The target is UPF0175 protein APE_0276a, a small archaeal protein. The binder is an antibody Fv, one heavy-chain and one light-chain variable domain, with each chain numbered sequentially from its first residue. Structures and binding effects alike are computed, not measured, and may be mistaken; whether any of these designs binds in reality is unknown.

Target sequence: MAGIGSRRIVIEVPEGLRVPPGELEKRLRIELALRLYEKGIASLGQARKIAGLSKWDFLELLAREGIPLHYSEEELKEDLEVAKKLAEK

Starting design: VH: EVKLVESGGGLVKPGGSLKLSCAASGFTFKTYRMSWIRQTPEKRLEWVATIGPEEFLKYYPDSVKGRFTISKDNARNTLYLQMSSLRSGDTALYYCTRFPSIFTNESVWGQGTTVTVSS VL: DVLMTQTPLSLPVSLGDQASISCRSSQSLPKYNGEYYLEWYLQKPGQSPKLLIYKASNRASGVPDRFSGSGSGTDFTLKISRVEAEDLGVYYCFQYNDSSLTFGSGTKLEIK

The two are predicted to dock like this:
């Protein structure tokens, strides 16, 4: 569901949120990604794409927040495909 | 102060086994990925293994896959590398490392521990 | 796997010269939040590698202004505007992606 299938949502937020200047969008992406992943709404791949983070950075973020990894059939299949590609080299 | 201290290196015959340890201090060990990097006698730096914050998340290059196992004990702040089926090409100085990430712009390396594989 | 090719392998200089070291990847490096996960390290004799540049262009803490990093895609460059004796040693580029970590072969910066 990536690429040209992406949806764009516009949300107005009030001024004066307690976030350092220039960091509002990054902070909102992080918080949204964490919550969607924690609730099982987004897969690991979808959540890290929302956050704009590498796989490794997102895994560290989950660990810092105390959010356990969810193993679904989709996530296991994705990991197996990566391992298969590494083995074919 | 963030510190990484490797130990367990030594002289091993081809086909032998060796387990390296890395004691970590000064940071929240369980939330970071950790890596082993080796430096060959020719001064090449080679990735050996990476373990994620979760102990089961393990990744290796093909050159060591099936022969080396990275592990960690988050309760004891210790990283391990179990090496088996050692070859002369595994002779190197082995570093324990924490690379920059979302939570740090520091790159932390130990002093390394030497593994020599020789008849 | 991503192959990192450094040029030159040896770079003789006089103190005060500008030096430039190139790092080329075998495939385009991934970009996260507008940044490449590419780093430059200096290893002096008898020492562990020390971080100079992270995310392609950011100087690590304590690194002098004479060091700068740039590049995109497959081509990355480290520049030293005025080489000092403390800058001598071996420079490595390093890339990270989701599946592999790869160092360049190294560039030895040495006195002519």

The site is mostly helical. Target residues Lys26, Arg48, Ala51, Lys55, Trp56, Asp57, Leu59, Glu60, Leu61, Ala63 and Arg64 lie in helices, while Gly52, Leu53, Ser54 and Leu69 lie in loops. It therefore mixes a large aromatic ring, nonpolar patches and charges of both signs. In the starting model, heavy-chain Arg33 forms salt bridges with target Asp57 and Glu60, heavy-chain Phe103 rests against Glu60, Leu61 and Arg64, and light-chain Asp98 pairs with Arg48. The starting design is the first parent sequence.

## Trial 1: heavy-chain 33 and 54, light-chain 33

Three mutations enter together: histidine in place of heavy-chain Arg33 (CDR-H1), aspartate in place of heavy-chain Glu54 (CDR-H2) and glutamine in place of light-chain Asn33 (CDR-L1). The result is a better predicted binder and becomes the parent sequence. Arg33 gives up its salt bridges with target Asp57 and Glu60; His33 stays against Trp56, reaches Leu59 and hydrogen-bonds to Glu60. Asp54 now contacts Leu69, and Gln33 contacts Lys26 and Leu53. Possibly histidine's aromatic ring and polar nitrogens make up for the lost charge pairing, but the three effects are not separated.

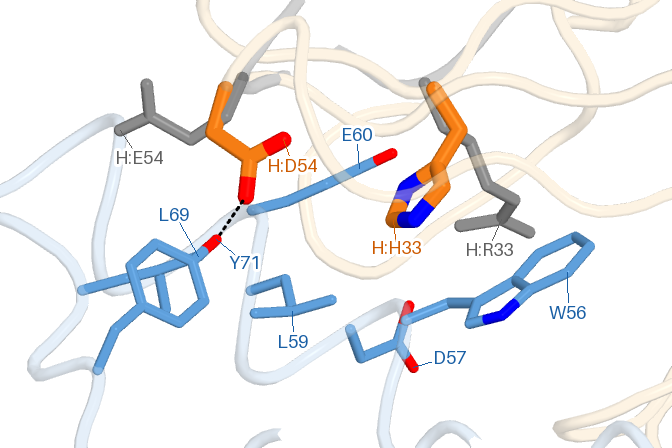
Histidine in place of heavy-chain Arg33 and aspartate in place of Glu54 (old side chains gray, new ones orange), near target Trp56, Asp57, Leu59, Glu60, Leu69 and Tyr71 (blue). Each close-up shows one of several predicted models, with close polar atoms joined by dashes; the text counts only contacts that most of the models share.

## Trial 2: light-chain 98 and 101

Two CDR-L3 mutations, tyrosine in place of light-chain Asp98 and phenylalanine in place of light-chain Leu101, leave the modelled interface about as good as before, and the parent sequence stays. Asp98 holds a salt bridge with target Arg48 and a hydrogen bond to the backbone of Lys55. Tyr98 has neither, but lies against Lys55, Trp56 and Leu59. Phe101 keeps Leu101's contact with Trp56. Broader aromatic contact may roughly offset the lost charge pairing here.

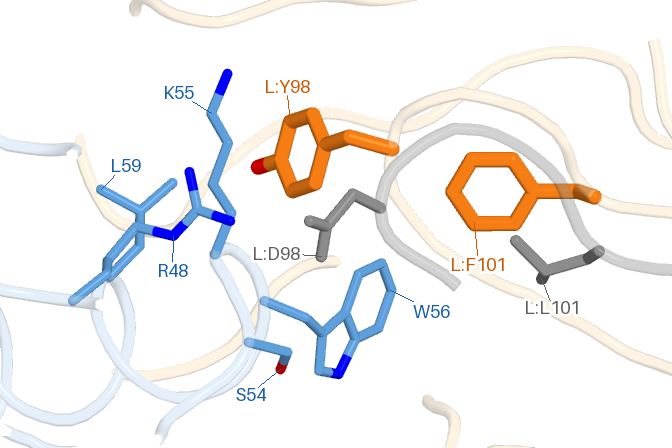
Tyrosine in place of light-chain Asp98 and phenylalanine in place of Leu101, beside target Arg48, Ser54, Lys55, Trp56 and Leu59.

## Trial 3: heavy-chain 32 and 59, light-chain 98

With serine in place of heavy-chain Tyr32 (CDR-H1), phenylalanine in place of heavy-chain Tyr59 (CDR-H2) and tyrosine in place of light-chain Asp98, the design is a poorer predicted binder and is set aside. Tyr32's hydrogen bond to target Arg64 disappears, although the neighbouring Thr31 gains one. Phe59 still rests against Trp56. Tyr98 again loses the salt bridge with Arg48, and this time has only slight contact with Trp56. The lost charge pairing, with little packing in return, may contribute.

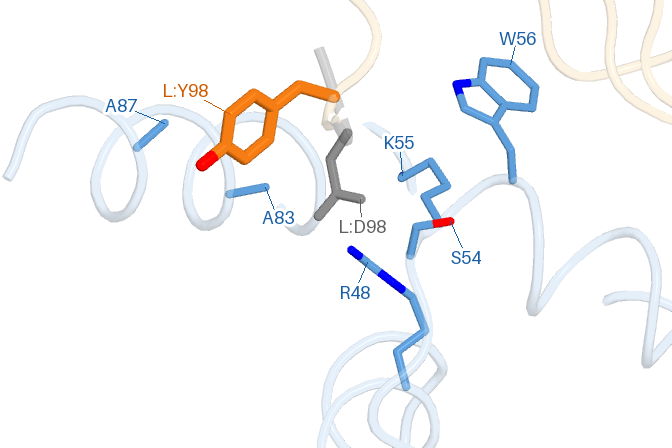
Tyrosine in place of light-chain Asp98, with target Arg48, Ser54, Lys55, Trp56, Ala83 and Ala87.

## Trial 4: heavy-chain 103, light-chain 32 and 98

The mutations are tyrosine in place of heavy-chain Phe103 (CDR-H3), leucine in place of light-chain Tyr32 (CDR-L1) and threonine in place of light-chain Asp98. The modelled interface deteriorates sharply, and the parent sequence is kept. The variant cannot be placed reliably on the target, so only the old contacts can be read: Phe103 against target Glu60, Leu61 and Arg64, Tyr32 against Leu53 and Ser54, and Asp98 paired with Arg48. Uncharged threonine cannot restore that salt bridge, which may be part of the loss.

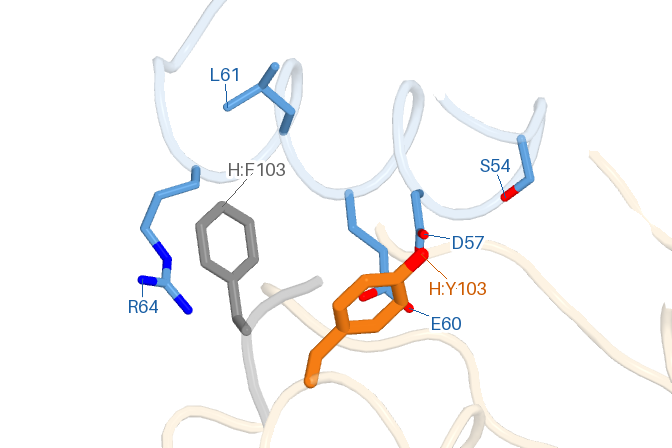
Tyrosine in place of heavy-chain Phe103, laid onto the earlier design's pose, near target Ser54, Asp57, Glu60, Leu61 and Arg64.

## Trial 5: heavy-chain 102, light-chain 32 and 98

Lysine in place of heavy-chain Ile102 (CDR-H3) joins leucine in place of light-chain Tyr32 and glutamate in place of light-chain Asp98. This is a much poorer predicted binder, and the parent sequence does not change. Once more the model gives no dependable placement. In the parent, Ile102 touches target Leu53 and Asp57, and its backbone hydrogen-bonds to Asp57. Glutamate keeps the negative charge of Asp98 but is longer. Exchanging nonpolar isoleucine for charged lysine beside Leu53 is a plausible cost, though not an isolated one.

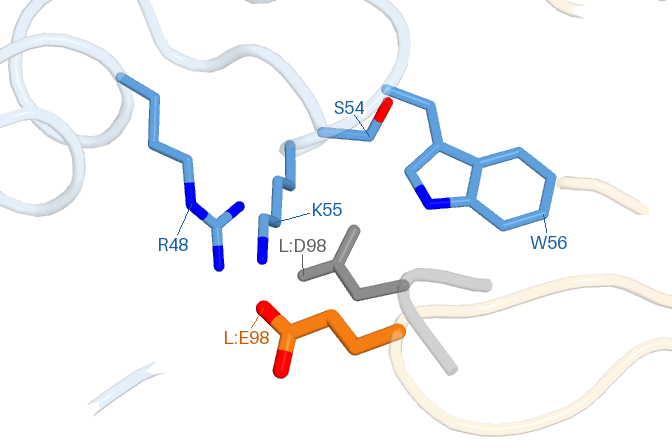
Glutamate in place of light-chain Asp98, laid onto the earlier design's pose, near target Arg48, Ser54, Lys55 and Trp56.

## Trial 6: heavy-chain 32, light-chain 96

Phenylalanine in place of heavy-chain Tyr32 and lysine in place of light-chain Tyr96 (CDR-L3) give a better predicted binder, and both mutations pass into the parent sequence. On paper, contacts are lost. Tyr32's hydrogen bond to target Arg64 goes, leaving Phe32 with faint contact to Glu60 and Arg64, while Lys96 does not hold Tyr96's place against Trp56. The contacts do not explain the improvement, and the pair cannot be divided.

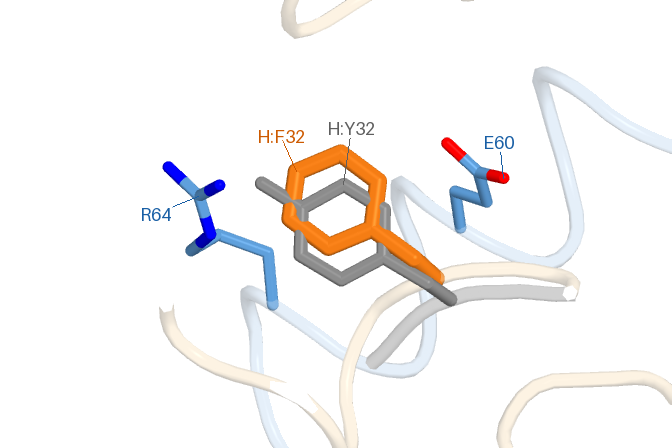
Phenylalanine in place of heavy-chain Tyr32, with target Glu60 and Arg64.

## Trial 7: heavy-chain 31, 33 and 103

The heavy chain takes isoleucine in place of Thr31, arginine in place of His33 and leucine in place of Phe103. The prediction is essentially level with the parent sequence, which remains in use. Ile31 keeps Thr31's contact with target Ala63 and adds Arg64. Arg33 stays against Trp56 and keeps the backbone hydrogen bond to Glu60, but loses the side-chain one and the contact with Leu59. Leu103 retains Glu60 and Arg64 but not Leu61. Small gains and losses may cancel.

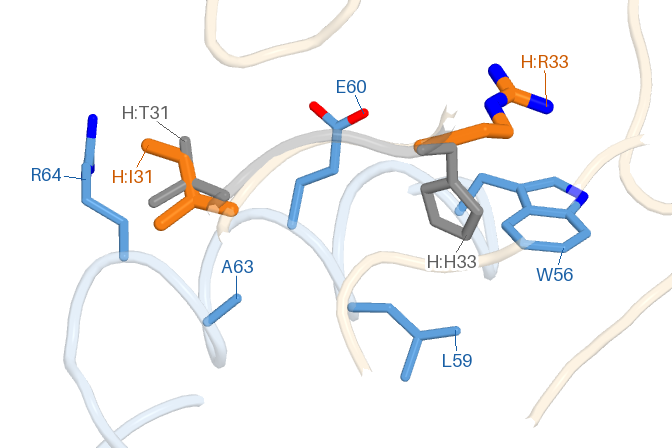
Arginine in place of heavy-chain His33 and isoleucine in place of Thr31, near target Trp56, Leu59, Glu60, Ala63 and Arg64.

## Trial 8: heavy-chain 31, 55 and 57

Isoleucine in place of heavy-chain Thr31 returns, now with proline in place of Glu55 and isoleucine in place of Leu57, both in CDR-H2. The modelled interface improves, and all three mutations are carried forward in the parent sequence. Ile31 again covers target Ala63 and Arg64. Position 55 has no lasting target contact before or after, and Ile57 keeps Leu69 but drops Leu59. Elsewhere, heavy-chain Phe99 gains contact with Trp56 as Tyr59 loses it. The extra nonpolar surface of Ile31 may suit Ala63, but the trial does not isolate it.

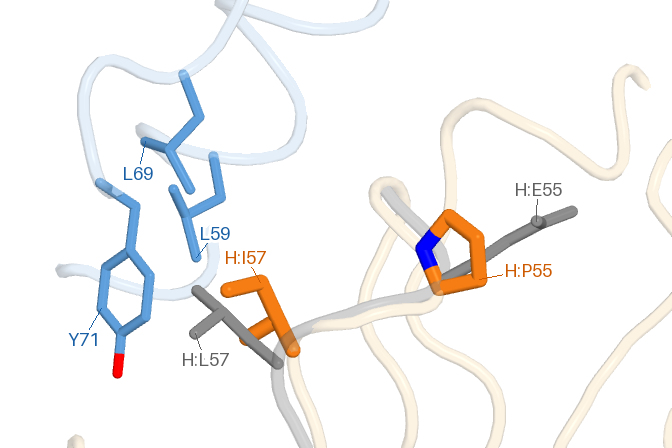
Isoleucine in place of heavy-chain Leu57 and proline in place of Glu55, near target Leu59, Leu69 and Tyr71.

## Trial 9: heavy-chain 59, 101 and 103

Phenylalanine in place of heavy-chain Tyr59, arginine in place of Ser101 (CDR-H3) and tyrosine in place of Phe103 make a much poorer predicted binder, so the parent sequence stands. Yet Phe59 gains contact with target Trp56, Tyr103 keeps all of Phe103's contacts, and Arg101 forms a salt bridge with Asp57 where Ser101 has a hydrogen bond to Glu60. The losses lie nearby: Phe99 leaves Trp56, and Ile102 loses its backbone hydrogen bond to Asp57. Bulky arginine may disturb the loop.

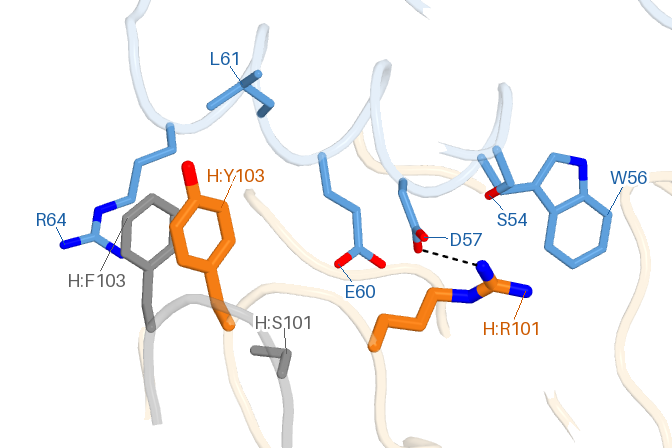
Tyrosine in place of heavy-chain Phe103 and arginine in place of Ser101, near target Ser54, Trp56, Asp57, Glu60, Leu61 and Arg64.

## Trial 10: heavy-chain 31, 101 and 103

Here arginine replaces heavy-chain Ile31, isoleucine replaces Ser101 and asparagine replaces Phe103. The modelled interface deteriorates badly, and none of the three is kept. Arg31 still touches target Ala63 but no longer Arg64. Ile101 lies against Glu60 without Ser101's hydrogen bond, and Asn103 has no lasting contact where Phe103 covers Glu60, Leu61 and Arg64. Asparagine, smaller and polar, is probably a poor substitute for that ring.

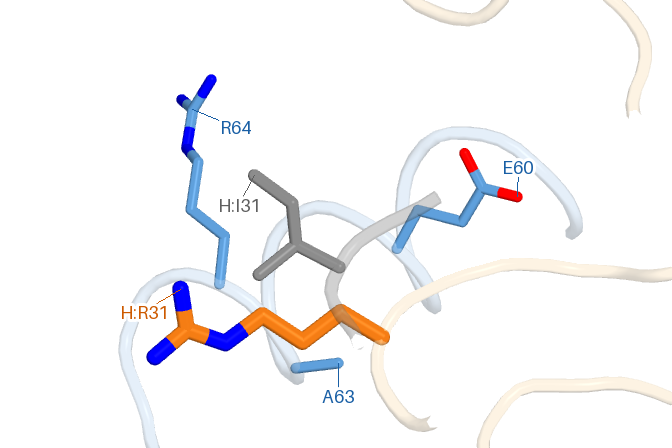
Arginine in place of heavy-chain Ile31, with target Glu60, Ala63 and Arg64.

## Trial 11: heavy-chain 33, 99 and 102

Lysine in place of heavy-chain His33, aspartate in place of Phe99 and aspartate in place of Ile102 yield a much poorer predicted binder; the parent sequence is retained. The whole pose shifts. Lys33 loses the side-chain hydrogen bond to target Glu60, and Asp99 loses Phe99's contact with Trp56. Asp102 gains a salt bridge with Lys26 and keeps Ile102's contacts, but now sits close to Asp57. Repulsion between these two negative charges may outweigh the new pairing.

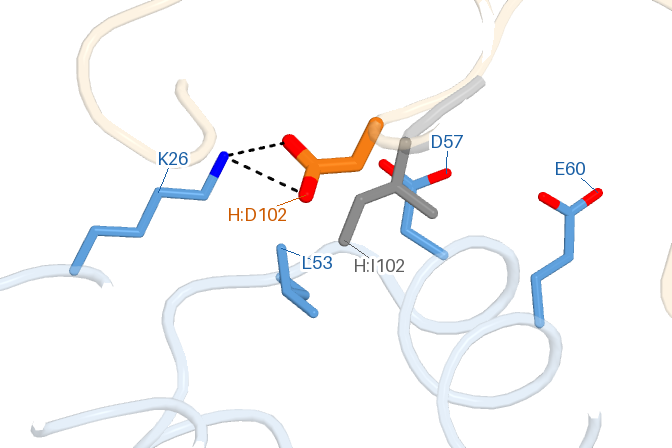
Aspartate in place of heavy-chain Ile102, near target Lys26, Leu53, Asp57 and Glu60.

## Trial 12: heavy-chain 31 and 103

Lysine in place of heavy-chain Ile31 and tryptophan in place of Phe103 together make a poorer predicted binder, and the parent sequence continues. Trp103 preserves contact with target Glu60, Leu61 and Arg64 and adds a hydrogen bond to the backbone of Glu60, so its contacts show no obvious cost. Lys31 loses Ala63 and lies against Arg64. Placing a positive charge beside another is a likely, but unproven, contributor.

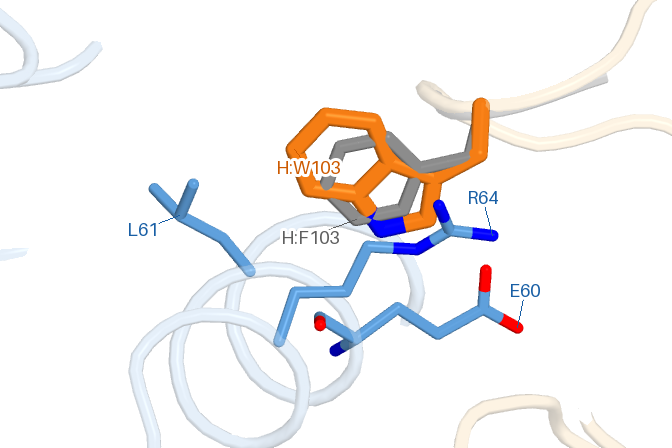
Tryptophan in place of heavy-chain Phe103, with the old binder laid onto the new pose, near target Glu60, Leu61 and Arg64.

## Trial 13: heavy-chain 32 and 33, light-chain 29

Tyrosine in place of heavy-chain Phe32, arginine in place of heavy-chain His33 and valine in place of light-chain Leu29 (CDR-L1) weaken the modelled interface, and the parent sequence is unchanged. The pose shifts again. Tyr32 grazes target Glu60 much as Phe32 does, and position 29 has no lasting contact either way. Arg33 loses Leu59 and the side-chain hydrogen bond to Glu60. Around Trp56, some binder residues leave as others arrive, so the contacts single out no cause.

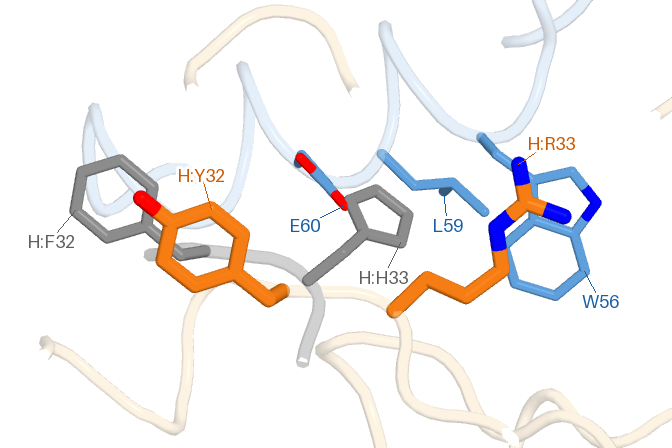
Arginine in place of heavy-chain His33 and tyrosine in place of Phe32, near target Trp56, Leu59 and Glu60.

## Trial 14: heavy-chain 50 and 102, light-chain 98

The mutations are serine in place of heavy-chain Thr50 (CDR-H2), asparagine in place of heavy-chain Ile102 and tyrosine in place of light-chain Asp98. The outcome is a much poorer predicted binder, leaving the parent sequence in place. No trustworthy pose emerges. What is at stake is Thr50's contact with target Trp56, Ile102's with Leu53 and Asp57, and Asp98's salt bridge with Arg48. Polar asparagine is probably less suited than isoleucine to Leu53, but the shares cannot be assigned.

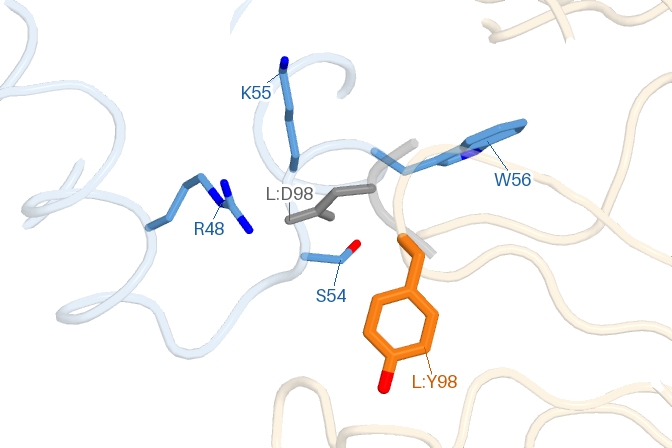
Tyrosine in place of light-chain Asp98, laid onto the earlier design's pose, near target Arg48, Ser54, Lys55 and Trp56.

## Trial 15: heavy-chain 35 and 103, light-chain 37

Asparagine in place of heavy-chain Ser35 (CDR-H1), lysine in place of heavy-chain Phe103 and serine in place of light-chain Tyr37 (CDR-L1) cause a large predicted loss, and the parent sequence persists. Position 35 has only slight contact with target Trp56 throughout. Lys103 keeps Arg64 alone among Phe103's contacts, and Ser37 loses Tyr37's packing and hydrogen bond with Asp57. The like charges of Lys103 and Arg64 probably repel.

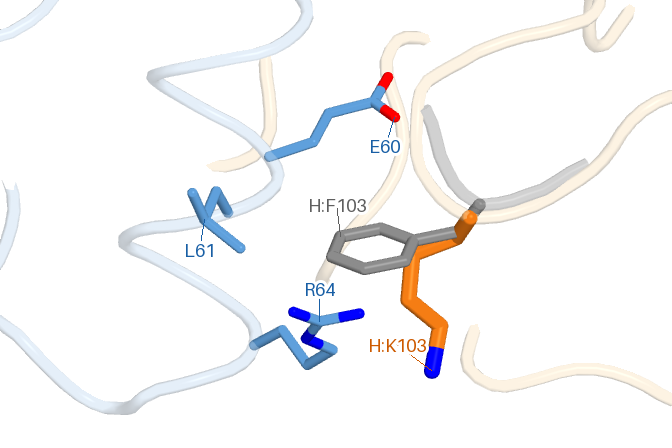
Lysine in place of heavy-chain Phe103, with target Glu60, Leu61 and Arg64.

## Trial 16: heavy-chain 57, light-chain 32 and 101

Leucine in place of heavy-chain Ile57, arginine in place of light-chain Tyr32 and methionine in place of light-chain Leu101 produce a poorer predicted binder and are not adopted. Leu57 touches both Leu59 and Leu69 of the target, and Met101 keeps Trp56. Arg32, however, retains Ser54 but not Leu53, and sits near Arg48. That meeting of positive charges may explain part of the decline.

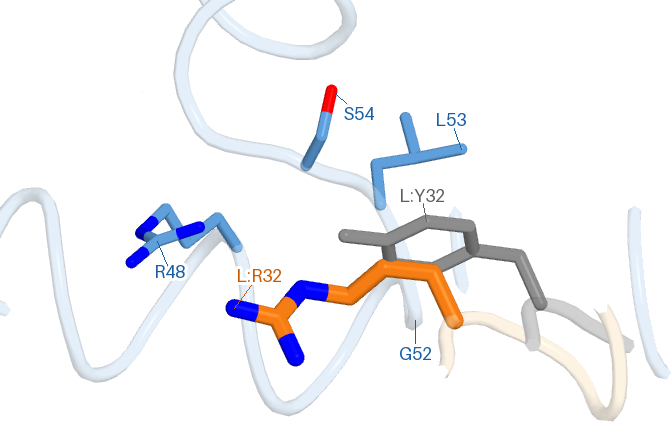
Arginine in place of light-chain Tyr32, near target Arg48, Gly52, Leu53 and Ser54.

## The best design

The best design is the parent sequence set in trial 8. It is predicted to bind far better than the starting design, and its modelled interface is confident. It differs by Ile31, Phe32, His33, Asp54, Pro55 and Ile57 in the heavy chain and Gln33 and Lys96 in the light chain.

Final design: VH: EVKLVESGGGLVKPGGSLKLSCAASGFTFKIFHMSWIRQTPEKRLEWVATIGPDPFIKYYPDSVKGRFTISKDNARNTLYLQMSSLRSGDTALYYCTRFPSIFTNESVWGQGTTVTVSS VL: DVLMTQTPLSLPVSLGDQASISCRSSQSLPKYQGEYYLEWYLQKPGQSPKLLIYKASNRASGVPDRFSGSGSGTDFTLKISRVEAEDLGVYYCFQKNDSSLTFGSGTKLEIK

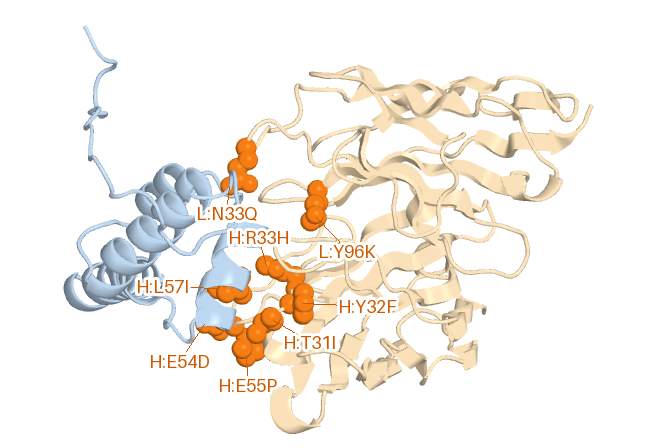
The whole final complex, target pale blue and binder pale orange, with the side chains that differ from the starting design as orange spheres.

## What this target wants from a binder

The predictions favor a heavy-chain CDR-H3 that is nonpolar at its tip. Position 103 wants a large nonpolar side chain against target Glu60, Leu61 and Arg64: phenylalanine is best so far, leucine appears in a set that breaks even, and the sets with tyrosine, tryptophan, asparagine or lysine all fare worse. Position 102 favors isoleucine against Leu53 and Asp57, since every set with a charged or polar replacement falls far behind. Position 101 favors small serine, which hydrogen-bonds to Glu60.

In CDR-H1, position 31 favors isoleucine over Ala63, and the sets with lysine or arginine there do worse. Histidine at 33 offers both a ring for Trp56 and a hydrogen bond for Glu60; arginine is less consistent. In CDR-H2, Thr50 meets Trp56 and Ile57 meets Leu69.

On the light chain, position 98 favors aspartate, which pairs with Arg48; tyrosine there ranges from neutral to much poorer. Tyrosines at 32 and 37 serve Leu53, Ser54 and Asp57.

What to avoid, on these predictions, is added positive charge near Arg48 or Arg64, negative charge beside Asp57, and polar replacements in the nonpolar part of CDR-H3. Because mutations always arrive in groups, each of these preferences is a pattern across trials, not an isolated effect.